User: The target is a NifU-like protein from Pseudomonadota: MTTSLLPTPSAASMAPATDDDRLRRIAATIEEMRPMLQNDGGDMELVEVSGDVVRVGLRGACVGCGMAGHTLGAVRRRLVEVLGTHIRVLPAPLP

The starting design is a 65-residue minibinder: SPADERLAASFRGILDELMREVKREGDEAYFDEFARAMARFLGGISRRAYEIFVRVAREVKAENA

Structure prediction before any mutation:
């Protein structure tokens, strides 16, 4: 009875769940910050996560010159705060 | 021009802060990677911003070599 519902959480499922949780937290953080850019006529989009590198696309008015750098810095600081680890944030061209 | 100087100062502030962080964390490759990615990004938007950014990034790199 108690063993009839053998969990699927093997060693493999524990590791992927941790990585998926990290990706979900990164994506959620990006979504949380989008209204700040949207209020100024801009937006951003998560393009890729590869190890400690997070690539973010920017669009609209917020991509004007100096604002992109400040936006990416803010994203990095928030992600470090949320994840508690070093993160590299890079701008990426949008497809 | 005054607009160019304000833009250069903005880029300088960001890059100086990034340089301090990468040196403290032992991740100086990130500075180069960020500069290349930002230059590519700016090059799709404004040639003037691209040129100013590249100049400032080169200056910050040289001063911290």
């Amino acid at each position: 009875m108690t063993t009839s519902l053998l969990p699927t959480p093997s060693a493999a499922s524990m590791a992927p769940a941790t990585d998926d949780d990290r990706l979900r937290r990164i994506a959620a953080t990006i979504e949380e910050m989008r209204p700040m850019l949207q209020n100024d006529g801009g937006d951003m989009e998560l393009v890729e996560v590869s190890g400690d590198v997070v690539r973010v696309g920017l669009r609209g008015a917020c991509v004007g010159c100096g604002m992109a750098g400040h936006t990416l810095g803010a994203v990095r600081r928030r992600l470090v705060e949320v994840l508690g680890t070093h993160i590299r944030v890079l701008p990426a061209p949008l497809p | 021009s005054p607009a160019d100087e304000r833009l250069a100062a903005s880029f300088r502030g960001i890059l100086d802060e990034l340089m301090r962080e990468v040196k403290r964390e032992g991740d100086e490759a990130y500075f180069d990677e960020f500069a290349r990615a930002m230059a590519r990004f700016l090059g799709g938007i404004s040639r003037r911003a691209y040129e100013i950014f590249v100049r400032v990034a080169r200056e910050v790199k040289a001063e911290n070599a």

Where does it sit?

Expert: Every structure and binding outcome here is a computational prediction, with no assay behind it. The binder's first helix runs past target C65, G69 and H70, then offers glutamates to target R76 and R77. Its second helix lies against the target strand from R88 to P91.

User: Call the best design so far the reference, beginning with this one. Would the swap E17Q leave the binder binding any differently?

Expert: Yes, more strongly in the prediction, so it is carried forward. Binder E17, on the first helix, forms a salt bridge with target R77, which Q17 only grazes. Binder E21 picks up that bridge, suggesting one acid there is enough. Binder Y30 also gains packing on target V89, and binder M38 replaces F41 against target A68.

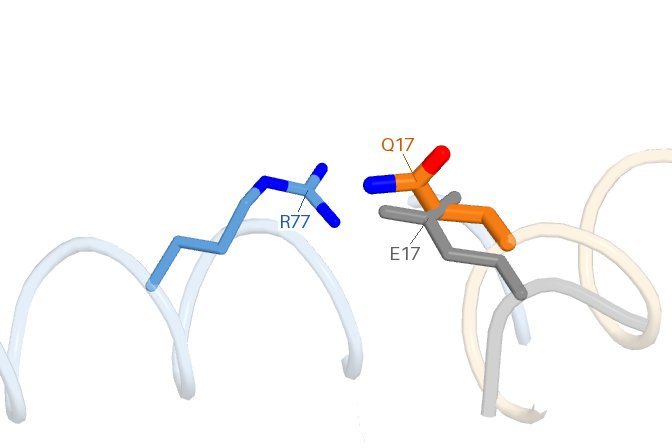
E17Q beside target R77, with the old side chain gray, the new one orange and the target blue. Each close-up shows one of several predicted models, with close polar atoms joined by dashes; only those that persist from model to model count as bonds in the text.

User: If we make E21A, Y30I, E33M and F41W, do we lose affinity?

Expert: Yes, predicted affinity falls sharply, and the swaps are dropped. No reliable pose emerges. In the reference, binder E21 and E33 pair with target arginines, Y30 hydrogen-bonds to the target strand, and F41 rests on target L58, V63 and P91. With all these altered together, no single swap can be blamed.

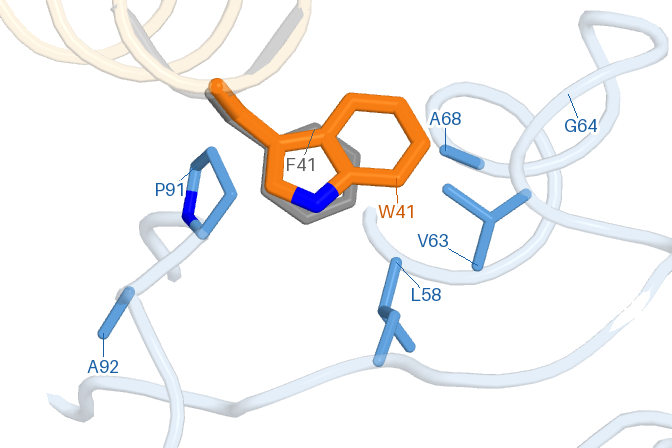
F41W, overlaid on the earlier pose, with target L58, V63, A68 and P91.

User: Rank I45V against the reference: which binds more strongly?

Expert: Neither; they look equivalent in the model, and I45 stays. Both side chains reach target V63 from the second helix, so isoleucine's extra carbon seems to add little.

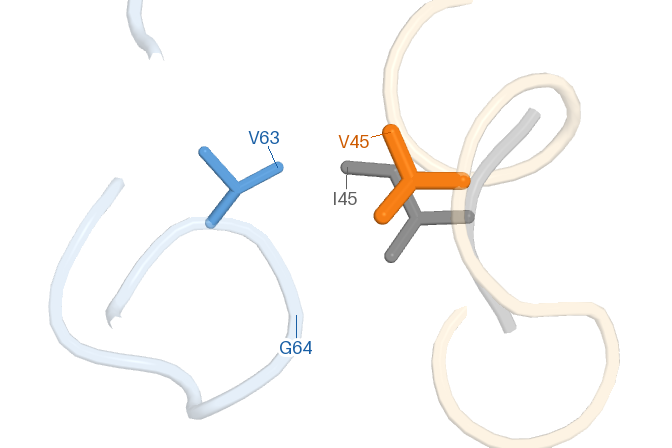
I45V beside target V63 and G64.

User: Were the binder to carry M38Y, how would it fare?

Expert: Likely better than the reference, so Y38 joins Q17. From the second helix, M38 touches target A68 and P91. Tyrosine keeps both, adds target G69 and L72, and hydrogen-bonds to the G69 backbone. Glycine leaves its backbone accessible, which plausibly suits a ring tipped with a hydroxyl.

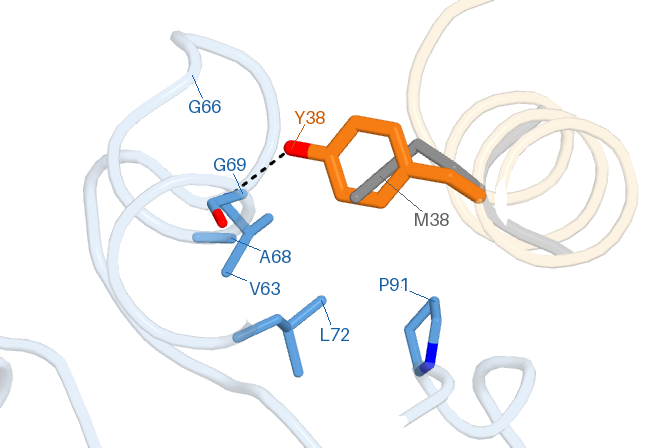
M38Y among target A68, G69, L72 and P91.

User: Imagine a version differing from the reference only by F34Y. How would its affinity compare?

Expert: Its predicted affinity is lower, so F34 stays. Either ring, on the second helix, lies against target L72 and L90, so the contacts don't explain the loss. One possibility is the cost of burying an unpartnered hydroxyl among leucines.

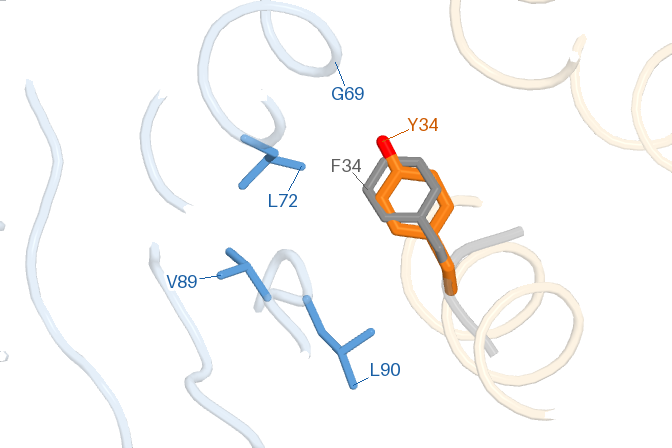
F34Y with target G69, L72, V89 and L90.

User: Would F34V change binding?

Expert: Yes, it is predicted to bind far more weakly, with no dependable pose, and is discarded. Valine is hydrophobic too, but probably too short to fill the space the ring occupies against target L72 and L90.

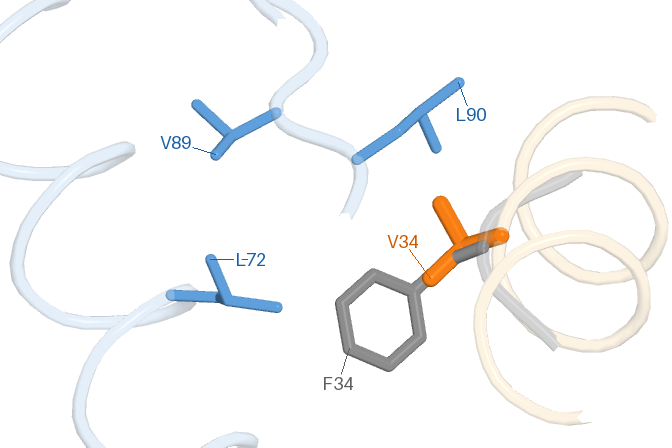
F34V with target L72, V89 and L90.

User: If we make A29L, do we lose affinity?

Expert: Yes, computed affinity falls, and A29 stays. Early in the second helix, both alanine and leucine merely brush target R88. The added bulk gains no packing, though the contacts leave the drop unexplained.

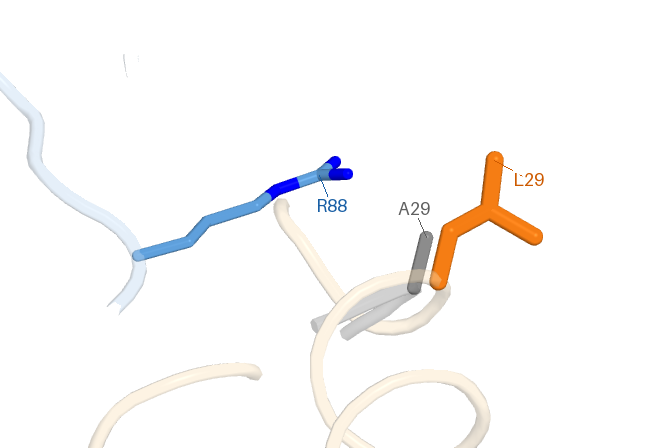
A29L beside target R88.

User: Which binds more strongly, R40A or the reference?

Expert: Neither, by prediction, so the reference stands. Neither side chain at this second-helix position keeps a lasting contact with the target, so the charge appears dispensable.

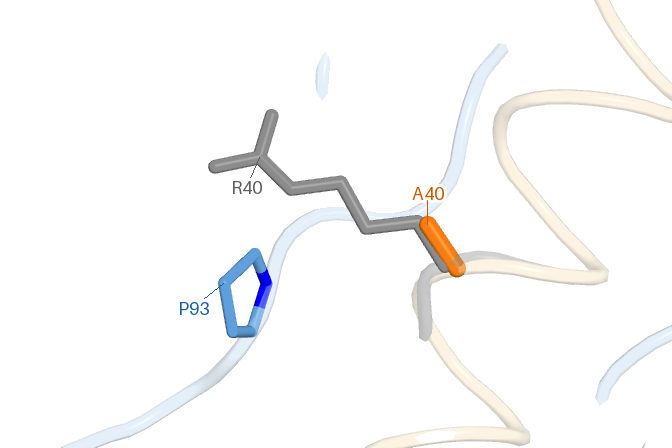
R40A near target P93.

User: How would a binder carrying E21R, E25S, Y30Q and F41M fare?

Expert: Likely far worse; it cannot be placed with confidence and is set aside. In the reference, binder E21 and E25 both pair with target R76, while Y30 and F41 lay rings on the target strand. An arginine facing arginines could repel, and losing both rings could cost packing, but this round cannot separate those effects.

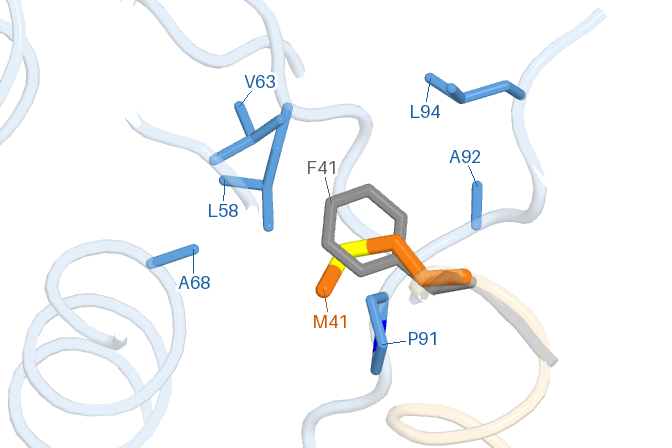
F41M, overlaid on the earlier pose, with target L58, V63, P91 and L94.

User: Imagine A3D, E33I, R36D and Y38M together. How would affinity compare?

Expert: Predicted affinity is roughly unchanged, and the reference is kept. Binder positions 3 and 36 make no steady contact before or after. I33 still touches target L90 but gives up the salt bridge to R88. M38 only skims the tyrosine's partners and lacks its hydrogen bond. Elsewhere, binder F11 gains target C65, binder Y30 loses packing on target V89, and binder D27 nears the like-charged target D52. The contacts don't show why these apparent losses are tolerated.

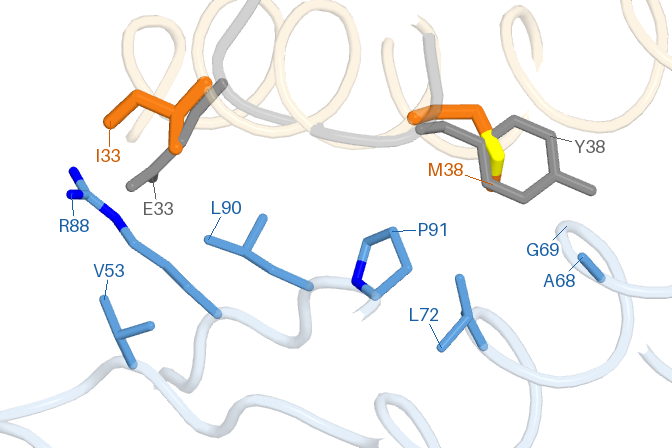
Y38M and E33I with target A68, G69, L72, R88, L90 and P91.

User: Would S10F make the binder bind any differently?

Expert: Yes, far more weakly in the model, so S10 stays. This first-helix serine lightly touches target C65, G66 and H70. Phenylalanine finds no stable contact, while binder L7 loses target C65 and binder I45 loses target V63. The ring may be too bulky to let the binder settle against this loop.

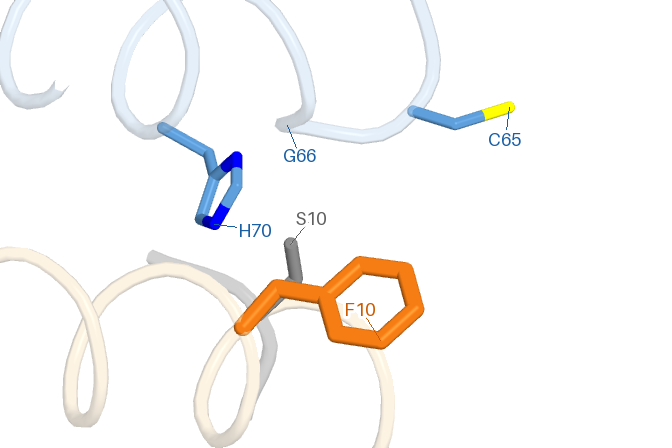
S10F with target C65, G66 and H70.

User: If we make Y30W, do we lose affinity?

Expert: Yes, predicted affinity falls steeply, and Y30 is retained. From the second helix, it lies against target R76, R88 and V89 and hydrogen-bonds to the V89 backbone. Tryptophan touches target R88 and L90 without that bond, and binder E21, E33 and A37 each lose packing. Aromatic character alone seems insufficient; shape and the hydroxyl probably matter.

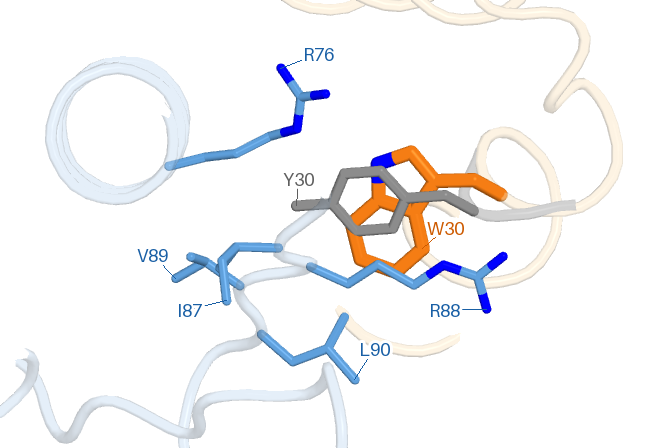
Y30W with target R76, R88, V89 and L90.

User: Rank the combination of S10M, F11I, A29L and L42F against the reference.

Expert: The reference is predicted to bind far more strongly, and it stays. Binder M10 gains packing along target G64 to G66, and F42 meets G64 more fully than leucine does. However, I11 loses phenylalanine's contact with target G66, and L29 still only grazes target R88. Binder L7, I14 and Y30 also lose some packing. Crowding at the target loop may contribute, though A29L already hurts alone.

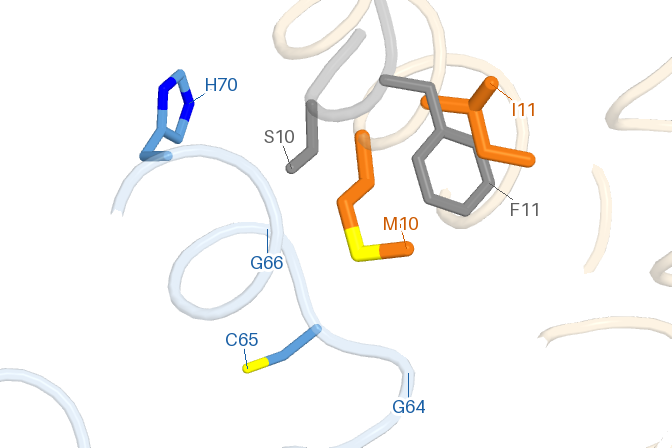
S10M and F11I with target G64, C65, G66 and H70.

User: Were the binder to carry R40W, how would it fare?

Expert: Likely worse than the reference, so it is not adopted. Tryptophan reaches target P93, whereas arginine has no steady partner. The contacts don't account for the decline, but evidently an added contact need not help.

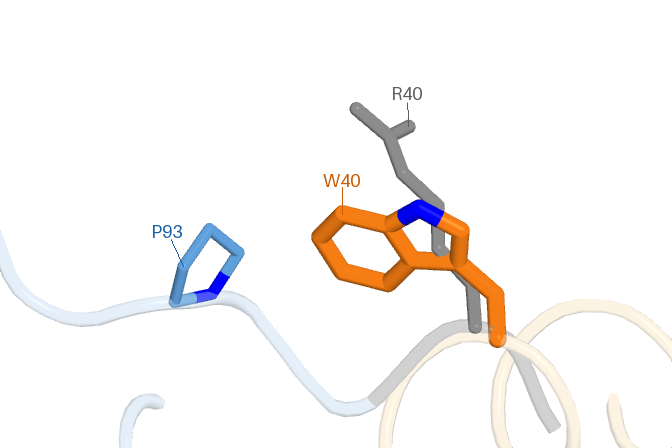
R40W beside target P93.

User: Imagine only Y30V changes. How would affinity compare?

Expert: Computed affinity is much lower, with no trustworthy pose, so Y30 remains. Valine has no hydroxyl for the target V89 backbone and presumably cannot span target R76 and R88. Both a larger and a smaller side chain thus fare badly here.

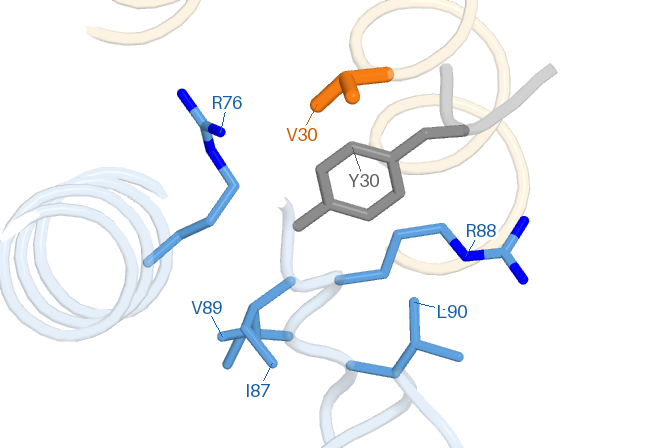
Y30V with target R76, R88, V89 and L90.

User: Would I14M, Q17E, Y38M and R40P together alter binding?

Expert: Yes, predicted binding is weaker, and none is kept. On the first helix, M14 holds target G69 and H70 but loses G66, whose backbone now hydrogen-bonds to binder S10. E17 restores its bridge to target R77. M38 keeps target A68 and P91 but loses G69 and L72. P40 has no steady contact, yet proline could disturb the second helix. The cause isn't isolated.

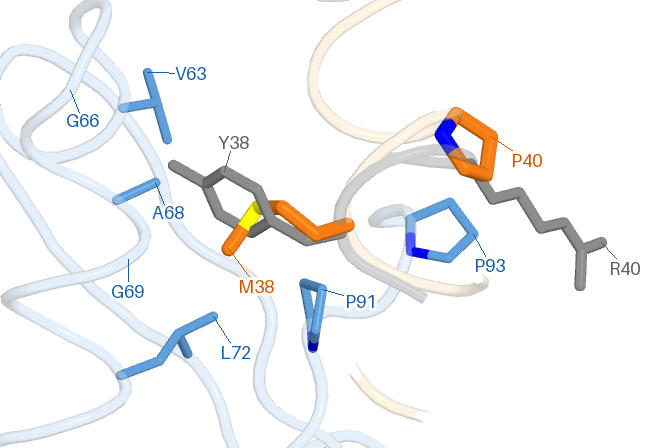
Y38M and R40P with target A68, G69, L72, P91 and P93.

User: If we make E25H, do we lose affinity?

Expert: Yes, modelled affinity falls, so E25 stays. At the end of the first helix, histidine still touches target H86 but loses the salt bridge to target R76. Binder E21 also loses target R77, and binder Y30 its packing on target V89. New contacts, including binder F11 and Y38 with target C65, apparently don't make up for the lost charge pairing.

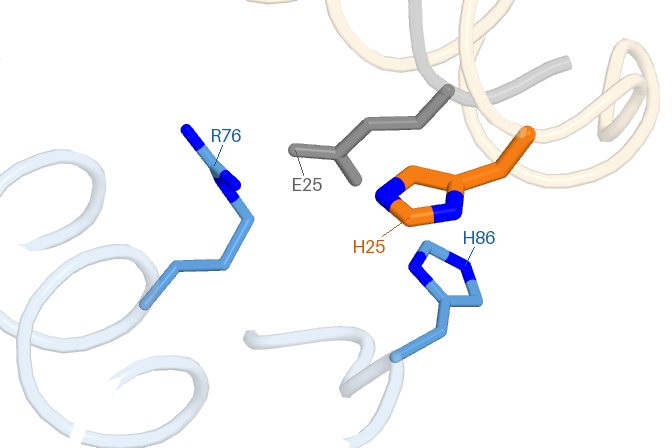
E25H with target R76 and H86.

User: Rank I14S, F34Y, Y38M and E59Q together against the reference.

Expert: The variant appears stronger in the prediction and becomes the reference. Binder S14 keeps target G69 and H70 but leaves G66. Binder S10 now nestles against target G66 and hydrogen-bonds to its backbone, while its own backbone bonds to target H70. Y34 retains target L90 but loses L72, and M38 retains target A68 and P91 but loses G69 and L72. Position 59, on the third helix, has no steady contact either way.

A smaller residue at 14 may let the first helix sit closer, and methionine at 38 may leave room for Y34. No swap can take the credit, but context appears to matter: F34Y alone hurts, and Y38M undoes an earlier gain.

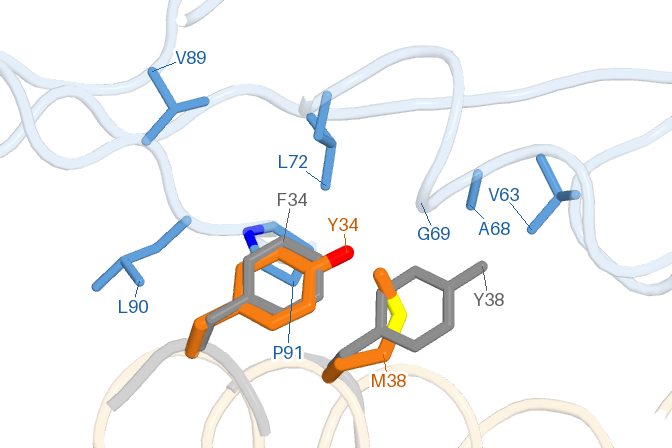
Y38M and F34Y with target A68, G69, L72, L90 and P91.

User: Which design comes out best overall?

Expert: That one, which is predicted to bind far better than the start and has a confidently modelled interface. It carries I14S, E17Q, F34Y and E59Q, with position 38 back to methionine.

Its sequence is: SPADERLAASFRGSLDQLMREVKREGDEAYFDEYARAMARFLGGISRRAYEIFVRVARQVKAENA

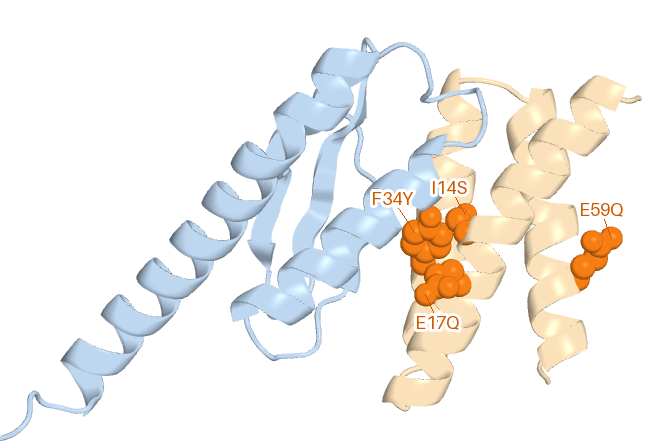
The whole final complex, with the target pale blue, the binder pale orange and side chains that differ from the start as orange spheres.

User: What does this target want from a binder?

Expert: The predictions favor tyrosine at binder position 30, lying along the target strand and bonding to the V89 backbone. Around it they favor acids, with binder E21 and E25 facing the target's R76 and R77 patch. Binder D27 and E33 pair with target R88, although one combination loses the E33 bridge at no net cost. Neutral glutamine is preferred at 17.

On the second helix, they favor an aromatic ring at 34 against target L90, chosen together with 38: F34 with Y38, or Y34 with M38 in the best combination. Binder A37, F41 and I45 supply hydrophobic packing across target L90, P91 and V63, with valine tolerated at 45. Near target G66 and H70, the best design has small serines at 10 and 14, with binder L7 and F11 against the target loop.

The predictions argue against bulk at binder position 10, leucine at 29, replacing Y30, shrinking 34 to valine, tryptophan at 40, and giving up the acid at 25.